# Reshaping a minibinder against an ester cyclase

Our target is an ester cyclase from Actinomycetota, or possibly one domain of it.

Target sequence: MSVERNKDTFRRYVEEVWKEEKLDIVDEVFAAKYLSHQSDGSVLERGPEDVKKFVEEYRSAFSDIEDIVEDMIGEDDKVVTRWTLRATHTGDFRGIPATGNRVHVTGIGIFRFSDGGKVVESWDSLDQLGMMRQLGAIPEPEGAGA

Starting binder: SLEEAIKKVKEQLEKVQGLIDKFKKALAEKEKEGPGDVLNQDAIAFLKTLIRDLEIFKQQLEQQLQQLQQQQQ

Predicted complex (target, then binder):
């Protein structure tokens, strides 16, 4: 198993799927069944069609999506990314109507790869509260920044 | 002033509680749609995490209010 192959596969996902909108590439990156760990601690079994729906959900809610990989670290069968998302909120997002606001959100993702070079498990964490504040959906804390 | 600070924290508490109530209602609506597809489960997890974070923020505001009210005495 090659760390560099796994990192290259993930770079392909970011570049070709998110930037170039080549959704067919999802079938080459993700296993037919993989485990997606949610921020609430639940675990969902997914396939490539679910990943394509996830990408489409974000593209319907946000325009001019810029997905920047700040760091990519690989060891054994895992690739870890530290990423920045920049986009404009132009459509409904999970019940939040379009605001027109620009967002800058950071996160960390961990992706475990099979011996065959496809993602079989993922963990993601991002600043949801900060994102919602930037969208104007919740108030800024008074005096908290001090 | 101390009185102005207390008023602002109370106003923030009311706004935060309103948002918690609004997102709990949205969560209940998503849960009524059933276990359905994975995308609906993404929205449910998103709302649950957001509500949890807002309740933590509310707790912090309650502590801040208590401290300010003690200074009034």
């Amino acid at each position: 198993m090659s760390v560099e192959r796994n990192k290259d596969t993930f770079r392909r996902y970011v570049e070709e799927v998110w930037k170039e909108e080549k959704l067919d590439i999802v079938d080459e990156v993700f296993a037919a069944k993989y485990l997606s760990h949610q921020s609430d601690g639940s675990v969902l079994e997914r396939g490539p069609e679910d990943v394509k729906k996830f990408v489409e959900e974000y593209r319907s809610a946000f325009s001019d999506i810029e997905d920047i990989v700040e760091d990519m670290i690989g060891e054994d069968d895992k690739v870890v990314t530290r990423w920045t998302l920049r986009a404009t909120h132009t459509g409904d997002f999970r019940g939040i109507p379009a605001t027109g606001n620009r967002v800058h959100v950071t996160g960390i993702g961990i992706f475990r790869f099979s011996d065959g070079g496809k993602v079989v498990e993922s963990w993601d964490s991002l600043d949801q509260l900060g994102m919602m504040r930037q969208l104007g959906a919740i108030p800024e804390p008074e005096g908290a920044g001090a | 002033s101390l009185e102005e600070a207390i008023k602002k924290v109370k106003e923030q508490l009311e706004k935060v509680q309103g948002l918690i109530d609004k997102f709990k209602k949205a969560l209940a609506e998503k849960e009524k749609e059933g276990p359905g597809d994975v995308l609906n489960q993404d929205a449910i997890a998103f709302l649950k995490t957001l509500i949890r974070d807002l309740e933590i923020f509310k707790q912090q505001l309650e502590q801040q209010l208590q401290q300010l009210q003690q200074q009034q005495q």

Every structure and effect we discuss is computed, with each outcome resting on a model's assessment of the interface rather than on a measurement.

## 1. V16F

We modify the binder through V16F, and its predicted affinity rises. The starting design has no reliable placement on the target, whereas the mutant settles with Phe16, in its first helix, against the target's Pro139. Aromatic rings pair well with proline, so this contact plausibly provides an anchor. The mutant becomes the parent, the design we build on.

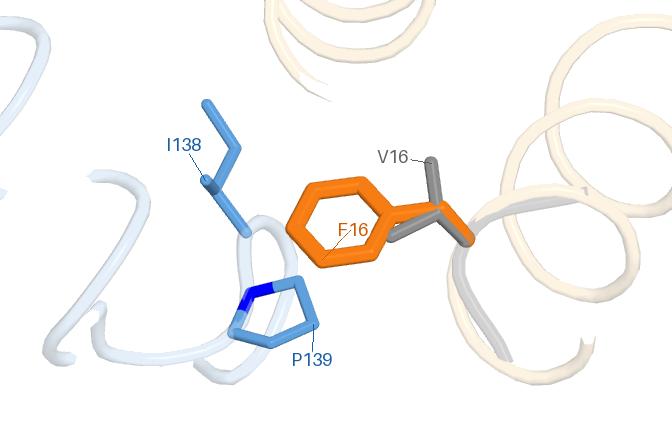
V16F near the target's Ile138 and Pro139, with the old binder laid onto the new pose, the old side chain gray, the new one orange and target residues blue. In every panel, a dashed line is a polar contact in that particular model; the description keeps to bonds found in a majority of the models.

## 2. A43W and L54Y

Where A43W and L54Y are made together, predicted affinity drops sharply. In the parent's second helix, Ala43 rests on the target's Arg94 and Leu54 on its Ile138. The mutant has no dependable pose. Either large ring might crowd the interface, but we cannot separate their effects, and we keep neither.

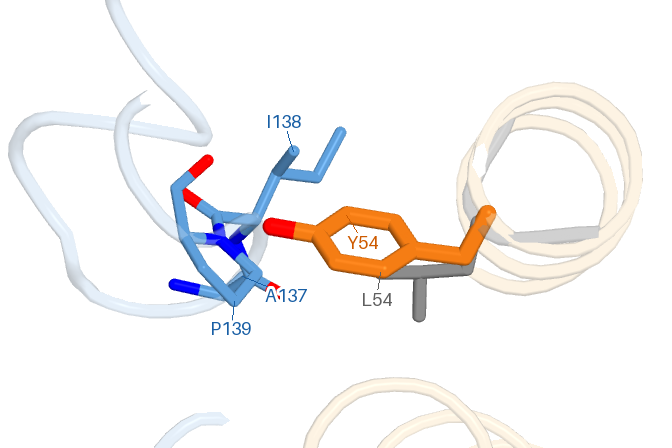
L54Y, with the mutant laid onto the parent's pose, near the target's Ala137, Ile138 and Pro139.

## 3. L50V and L54W

Here's the takeaway for L50V with L54W: modelled binding deteriorates severely. The parent's Leu50 nestles among the target's Met132, Ala137 and Ile138, with Leu54 also on Ile138. Shortening one side chain while enlarging the other may spoil that hydrophobic fit. The model can no longer place the binder with confidence, so both leucines stay.

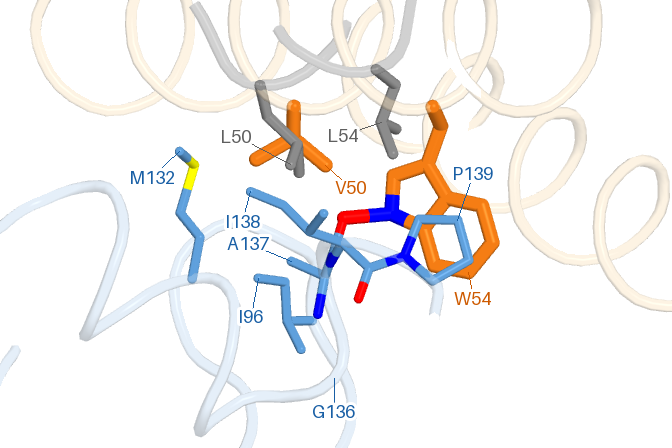
L50V and L54W beside the target's Met132, Ala137, Ile138 and Pro139.

## 4. K22G and L50F

With K22G and L50F, the binder's expected affinity falls steeply. Lys22, in the first helix, only grazes the target's Pro97, while Leu50 sits on its Met132, Ala137 and Ile138. The mutant finds no convincing pose. Glycine may loosen the helix, or phenylalanine may be the wrong shape, and we drop both.

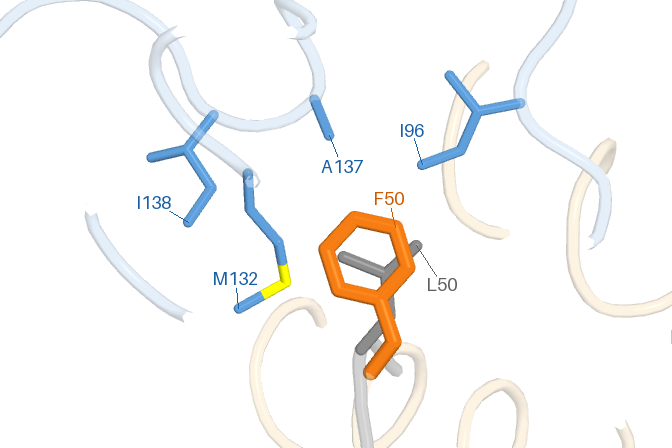
L50F near the target's Ile96, Met132, Ala137 and Ile138.

## 5. A43L

Where A43L is made alone, predicted affinity slips. Leucine still touches the target's Arg94, but the binder shifts. It picks up contacts with the target's Gln38, Gln128 and Ile138, while binder Phe23 leaves target Ile96 and Ala137, and binder Phe46 leaves target Phe93. This suggests that position 43 has little spare room, and we keep alanine.

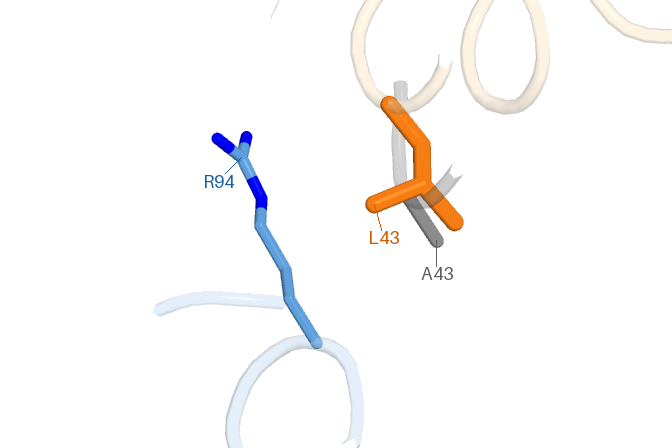
A43L next to the target's Arg94.

## 6. F46Y

Here's what F46Y does: computed binding deteriorates dramatically. The parent's Phe46, in the second helix, lies among the target's Phe93, Arg94, Ile96 and Met132. Adding just a hydroxyl leaves the binder without a reliable pose. Perhaps this largely nonpolar pocket is too snug for a longer ring. Phenylalanine stays.

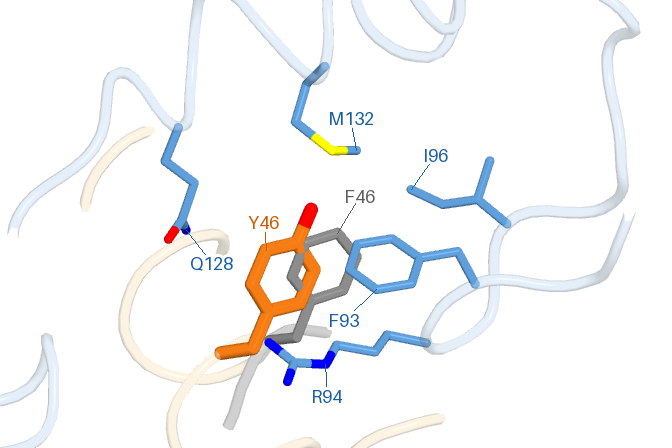
F46Y among the target's Phe93, Arg94, Ile96, Gln128 and Met132.

## 7. D53E

We alter the binder through D53E, and its predicted affinity holds steady. Asp53, in the second helix, brushes the target's Met132 and Ile138; glutamate brushes Leu129 and Ile138 instead, and binder Phe57 loses its contact with Leu129. Neither acid seems to offer these greasy neighbors much. The parent is unchanged.

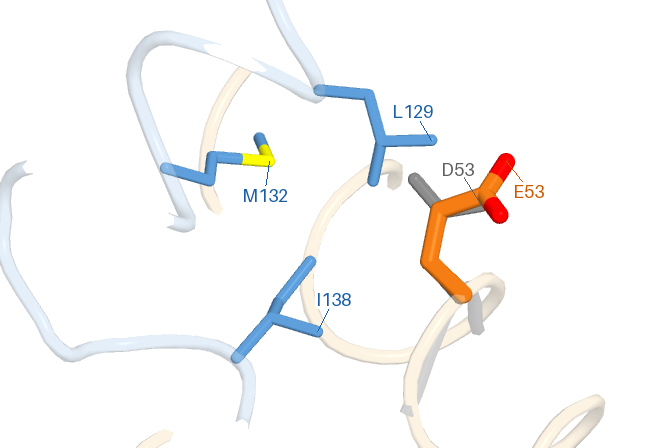
D53E near the target's Leu129, Met132 and Ile138.

## 8. F23L and L50Q

Where F23L and L50Q are combined, modelled affinity plunges. In the parent, Phe23 reaches from the first helix to the target's Ile96 and Ala137, adjoining the patch under Leu50. The mutant cannot be docked with any certainty. A smaller side chain and a polar one could each erode this hydrophobic surface, and neither goes forward.

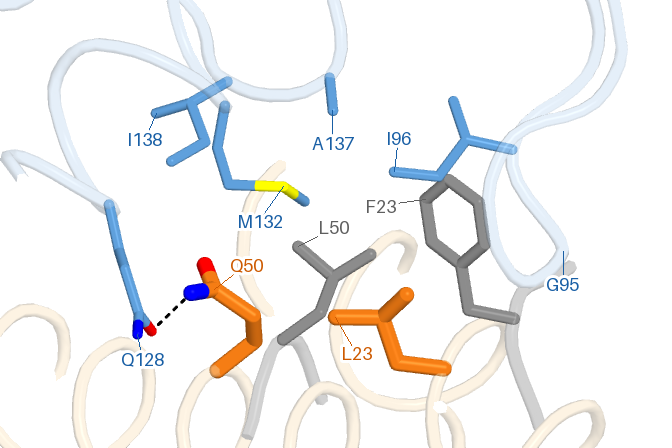
F23L and L50Q near the target's Ile96, Met132, Ala137 and Ile138.

## 9. R52K

Here's the takeaway for R52K: predicted binding holds steady. Neither arginine nor lysine at this second-helix position makes a lasting contact with the target. The positive charge is conserved too, so the interface presumably notices little. We stay with the parent.

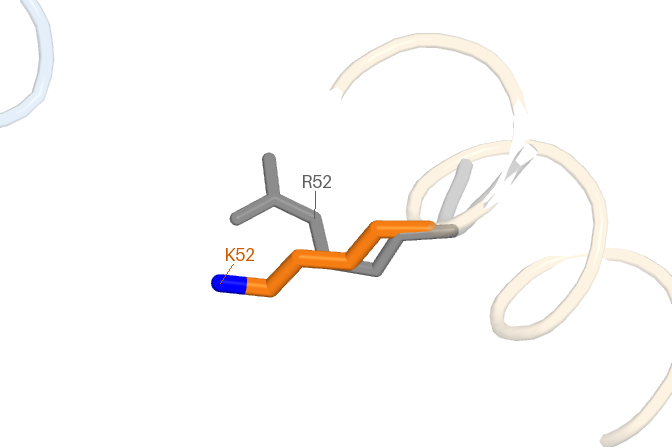
R52K, with no target residue close enough to be drawn.

## 10. L39V and T49D

Through L39V and T49D, both in the second helix, the binder's expected affinity rises. Val39 leans on the target's Lys53 and Glu57, as leucine does. Position 49 trades threonine's contact with target Met132 for aspartate's hydrogen bond to target Gln128, and binder Val38 now also touches target Lys53. A carboxylate suits glutamine's amide, although we cannot credit either substitution alone. This mutant is our new parent.

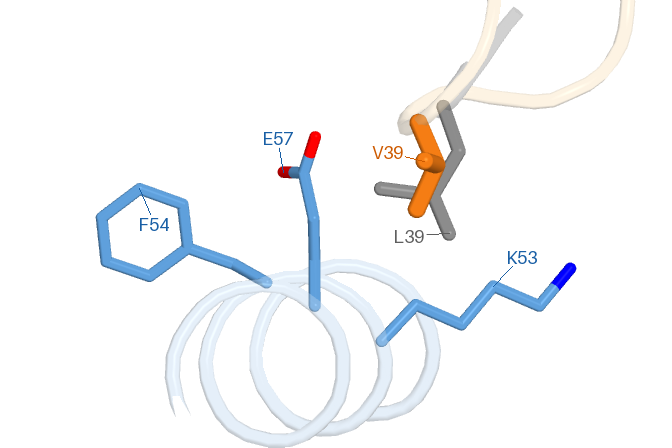
L39V beside the target's Lys53, Phe54 and Glu57.

## 11. F46D and L54F

Where F46D and L54F are made, predicted affinity slips. Asp46 forms a salt bridge with the target's Arg94 and touches Gln128, but gives up the ring's contacts with Phe93, Ile96 and Met132. Binder Phe54 reaches target Leu129 as well as Ile138.

The whole binder moves, gaining a salt bridge from its Lys30 to target Glu57 while its Leu19 leaves target Pro139 and its Phe23 leaves target Ala137. The new charge pairs apparently do not repay the disturbed packing, so we keep the parent.

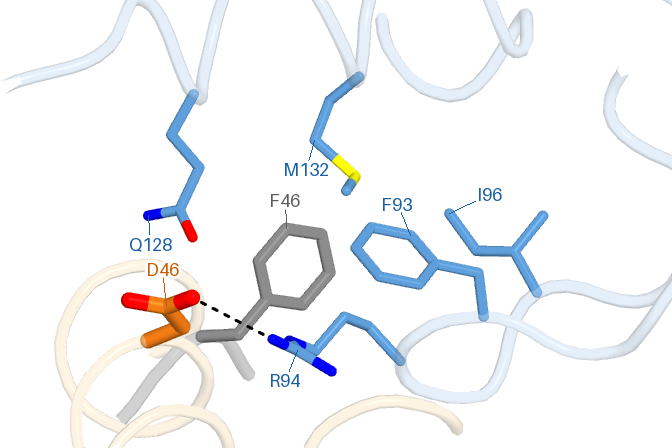
F46D among the target's Phe93, Arg94, Ile96, Gln128 and Met132.

## 12. L19A and V38S

Here's the result for L19A with V38S: modelled binding improves. Ala19, in the first helix, preserves leucine's contact with the target's Pro139. Ser38, in the second, stays against target Arg46 and Asp50, lets go of Lys53, and adds a hydrogen bond to Asp50. A hydroxyl seems well suited to such charged surroundings.

Elsewhere, binder Gln12 hydrogen-bonds to the backbone of target Glu140, and binder Phe16 gains target Ile138 as binder Leu50 loses it. The smaller alanine may let the first helix settle, but the credit belongs to the pair, and both carry forward.

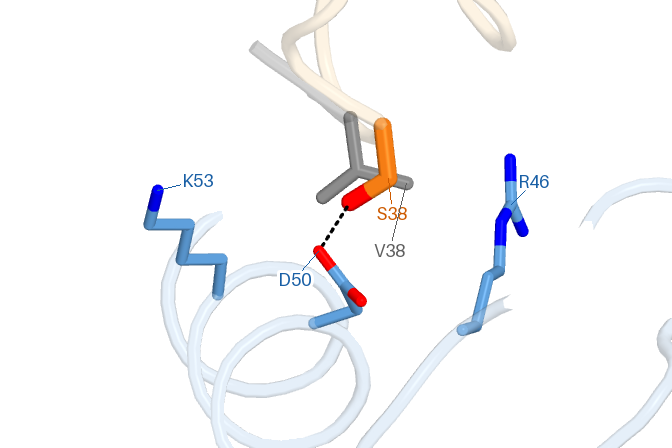
V38S near the target's Arg46, Asp50 and Lys53.

## 13. D42Q

We change the binder through D42Q, and its computed affinity falls. Asp42, in the second helix, forms salt bridges with the target's Arg46 and Arg94. Glutamine still hydrogen-bonds to Arg94 and rests against target Arg46 and Phe54, but it is neutral. The negative charge appears to be what matters between these arginines, and aspartate stays.

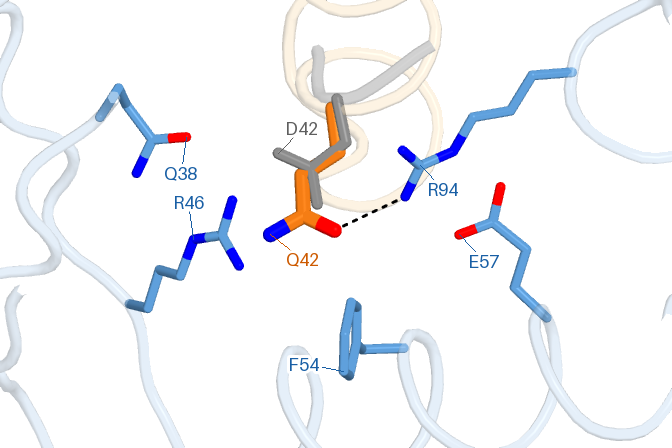
D42Q with the target's Arg46, Phe54, Glu57 and Arg94.

## 14. L54M

Where L54M is made, predicted affinity drops a long way. Methionine touches the target's Ile138 just as leucine does, so the local contact does not explain the size of the loss. Farther off, binder Phe46 gains target Gln128, but Asp49 loses its hydrogen bond to that residue, and binder Phe16 and Ala19 part from target Ile138 and Pro139, respectively. Leucine's shape may help position both helices, and we retain it.

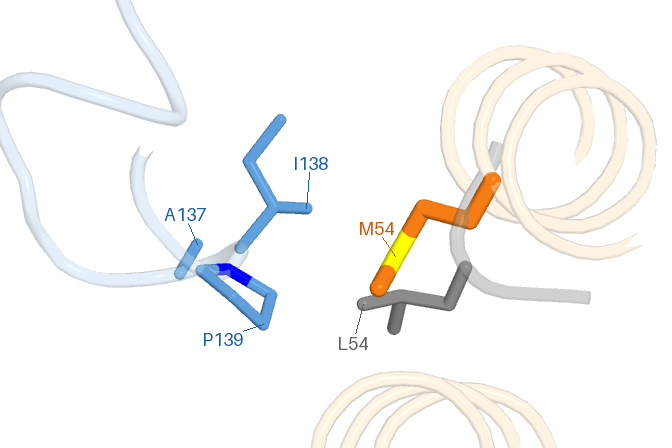
L54M beside the target's Ala137, Ile138 and Pro139.

## 15. F57I

Here's the takeaway for F57I: expected binding deteriorates. The parent's Phe57, farther along the second helix, spans the target's Leu129 and Ile138, whereas isoleucine merely skims Ile138. Both side chains are hydrophobic, so the difference is probably the ring's reach. We keep phenylalanine.

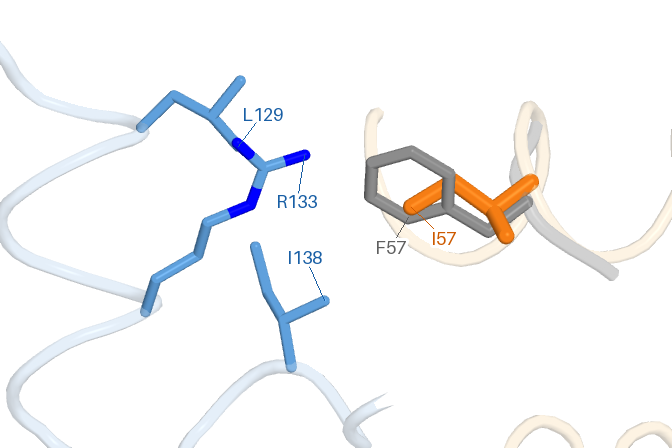
F57I near the target's Leu129, Arg133 and Ile138.

## 16. V39K

With V39K, the binder's predicted affinity holds steady. Valine touches the target's Lys53 and Glu57, while lysine touches only Glu57 and forms no salt bridge with it. With like and opposite charges both nearby, a positive side chain may have little to gain. The parent keeps valine.

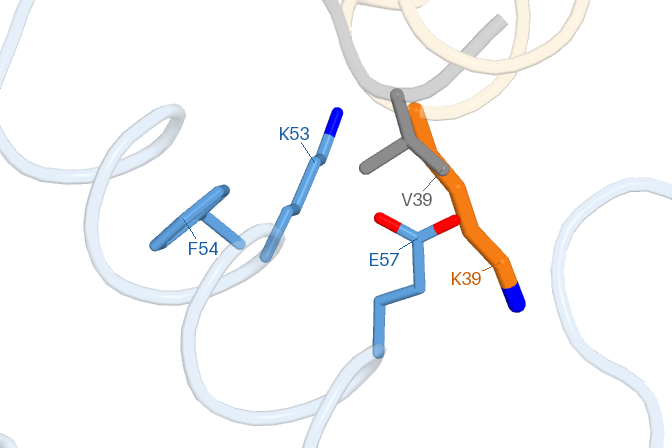
V39K beside the target's Lys53, Phe54 and Glu57.

## 17. D53Y

Where D53Y is made, modelled affinity climbs. Aspartate hardly reaches the target's Leu129 and Met132, but tyrosine lies against both, and binder Leu50 regains target Ile138. Since glutamate makes little difference here, the benefit likely comes from a broad ring covering nonpolar surface. This mutant becomes the parent.

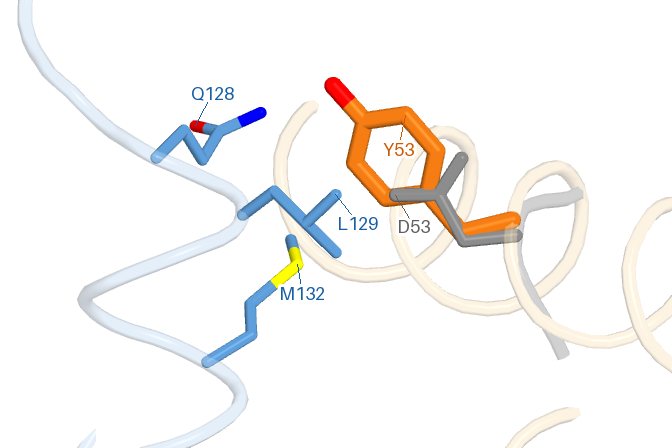
D53Y near the target's Gln128, Leu129 and Met132.

## 18. Q12Y

Here's where Q12Y leaves us: predicted binding is about the same. Gln12, in the first helix, hydrogen-bonds to the backbone of the target's Glu140. Tyrosine bonds to the backbone of Pro139 instead and lies along Pro139, Glu140 and Pro141. The extra contact brings no clear gain, perhaps because this loop is exposed, so glutamine stays.

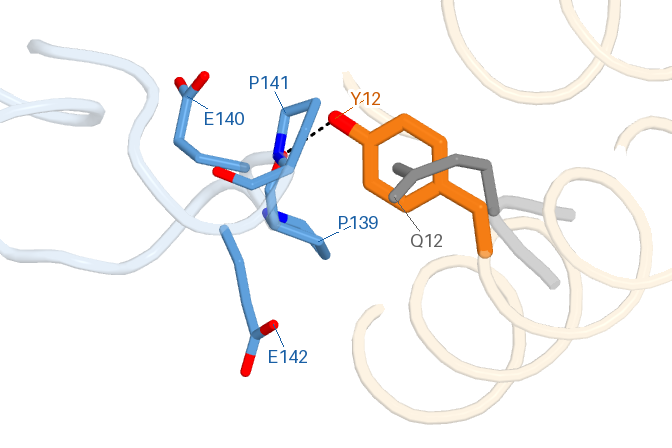
Q12Y along the target's Pro139, Glu140, Pro141 and Glu142.

## What this target wants

Our best design is mutant 17, which carries V16F, L19A, V38S, L39V, T49D and D53Y. It has a confidently modelled interface and is predicted to bind far better than the starting design.

Final binder: SLEEAIKKVKEQLEKFQGAIDKFKKALAEKEKEGPGDSVNQDAIAFLKDLIRYLEIFKQQLEQQLQQLQQQQQ

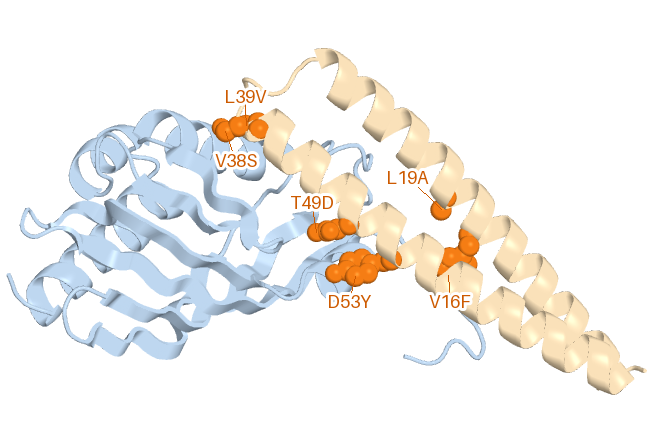
The whole final complex, with the target pale blue, the binder pale orange and side chains that differ from the start as orange spheres.

The predictions favor a closely fitted hydrophobic center. On the binder's second helix, that means Phe46 among the target's Phe93, Arg94, Ile96 and Met132, a small Ala43 against Arg94, and Leu50 and Leu54 on the patch around Ile138. Rings at binder positions 53 and 57 extend the coverage to target Leu129. From the first helix, Phe16 and Ala19 meet the target's Pro139, and Phe23 covers its Ile96 and Ala137.

Around that center, they favor matched polar groups, above all a negative charge at binder position 42 facing the target's Arg46 and Arg94. The best design also pairs its Ser38 with target Asp50, Asp49 with Gln128, Gln12 with the Glu140 backbone, and Lys8 with Glu142. Binder positions 12, 39 and 52 tolerate the alternatives tried.

The models argue against enlarging Ala43, neutralizing Asp42 or shrinking Phe57, and against even conservative swaps at Phe46 and Leu54. Leu50 also looks worth keeping, although it is only ever replaced alongside another residue. At the center of this interface, the predictions reward the shape of a side chain as well as its hydrophobicity.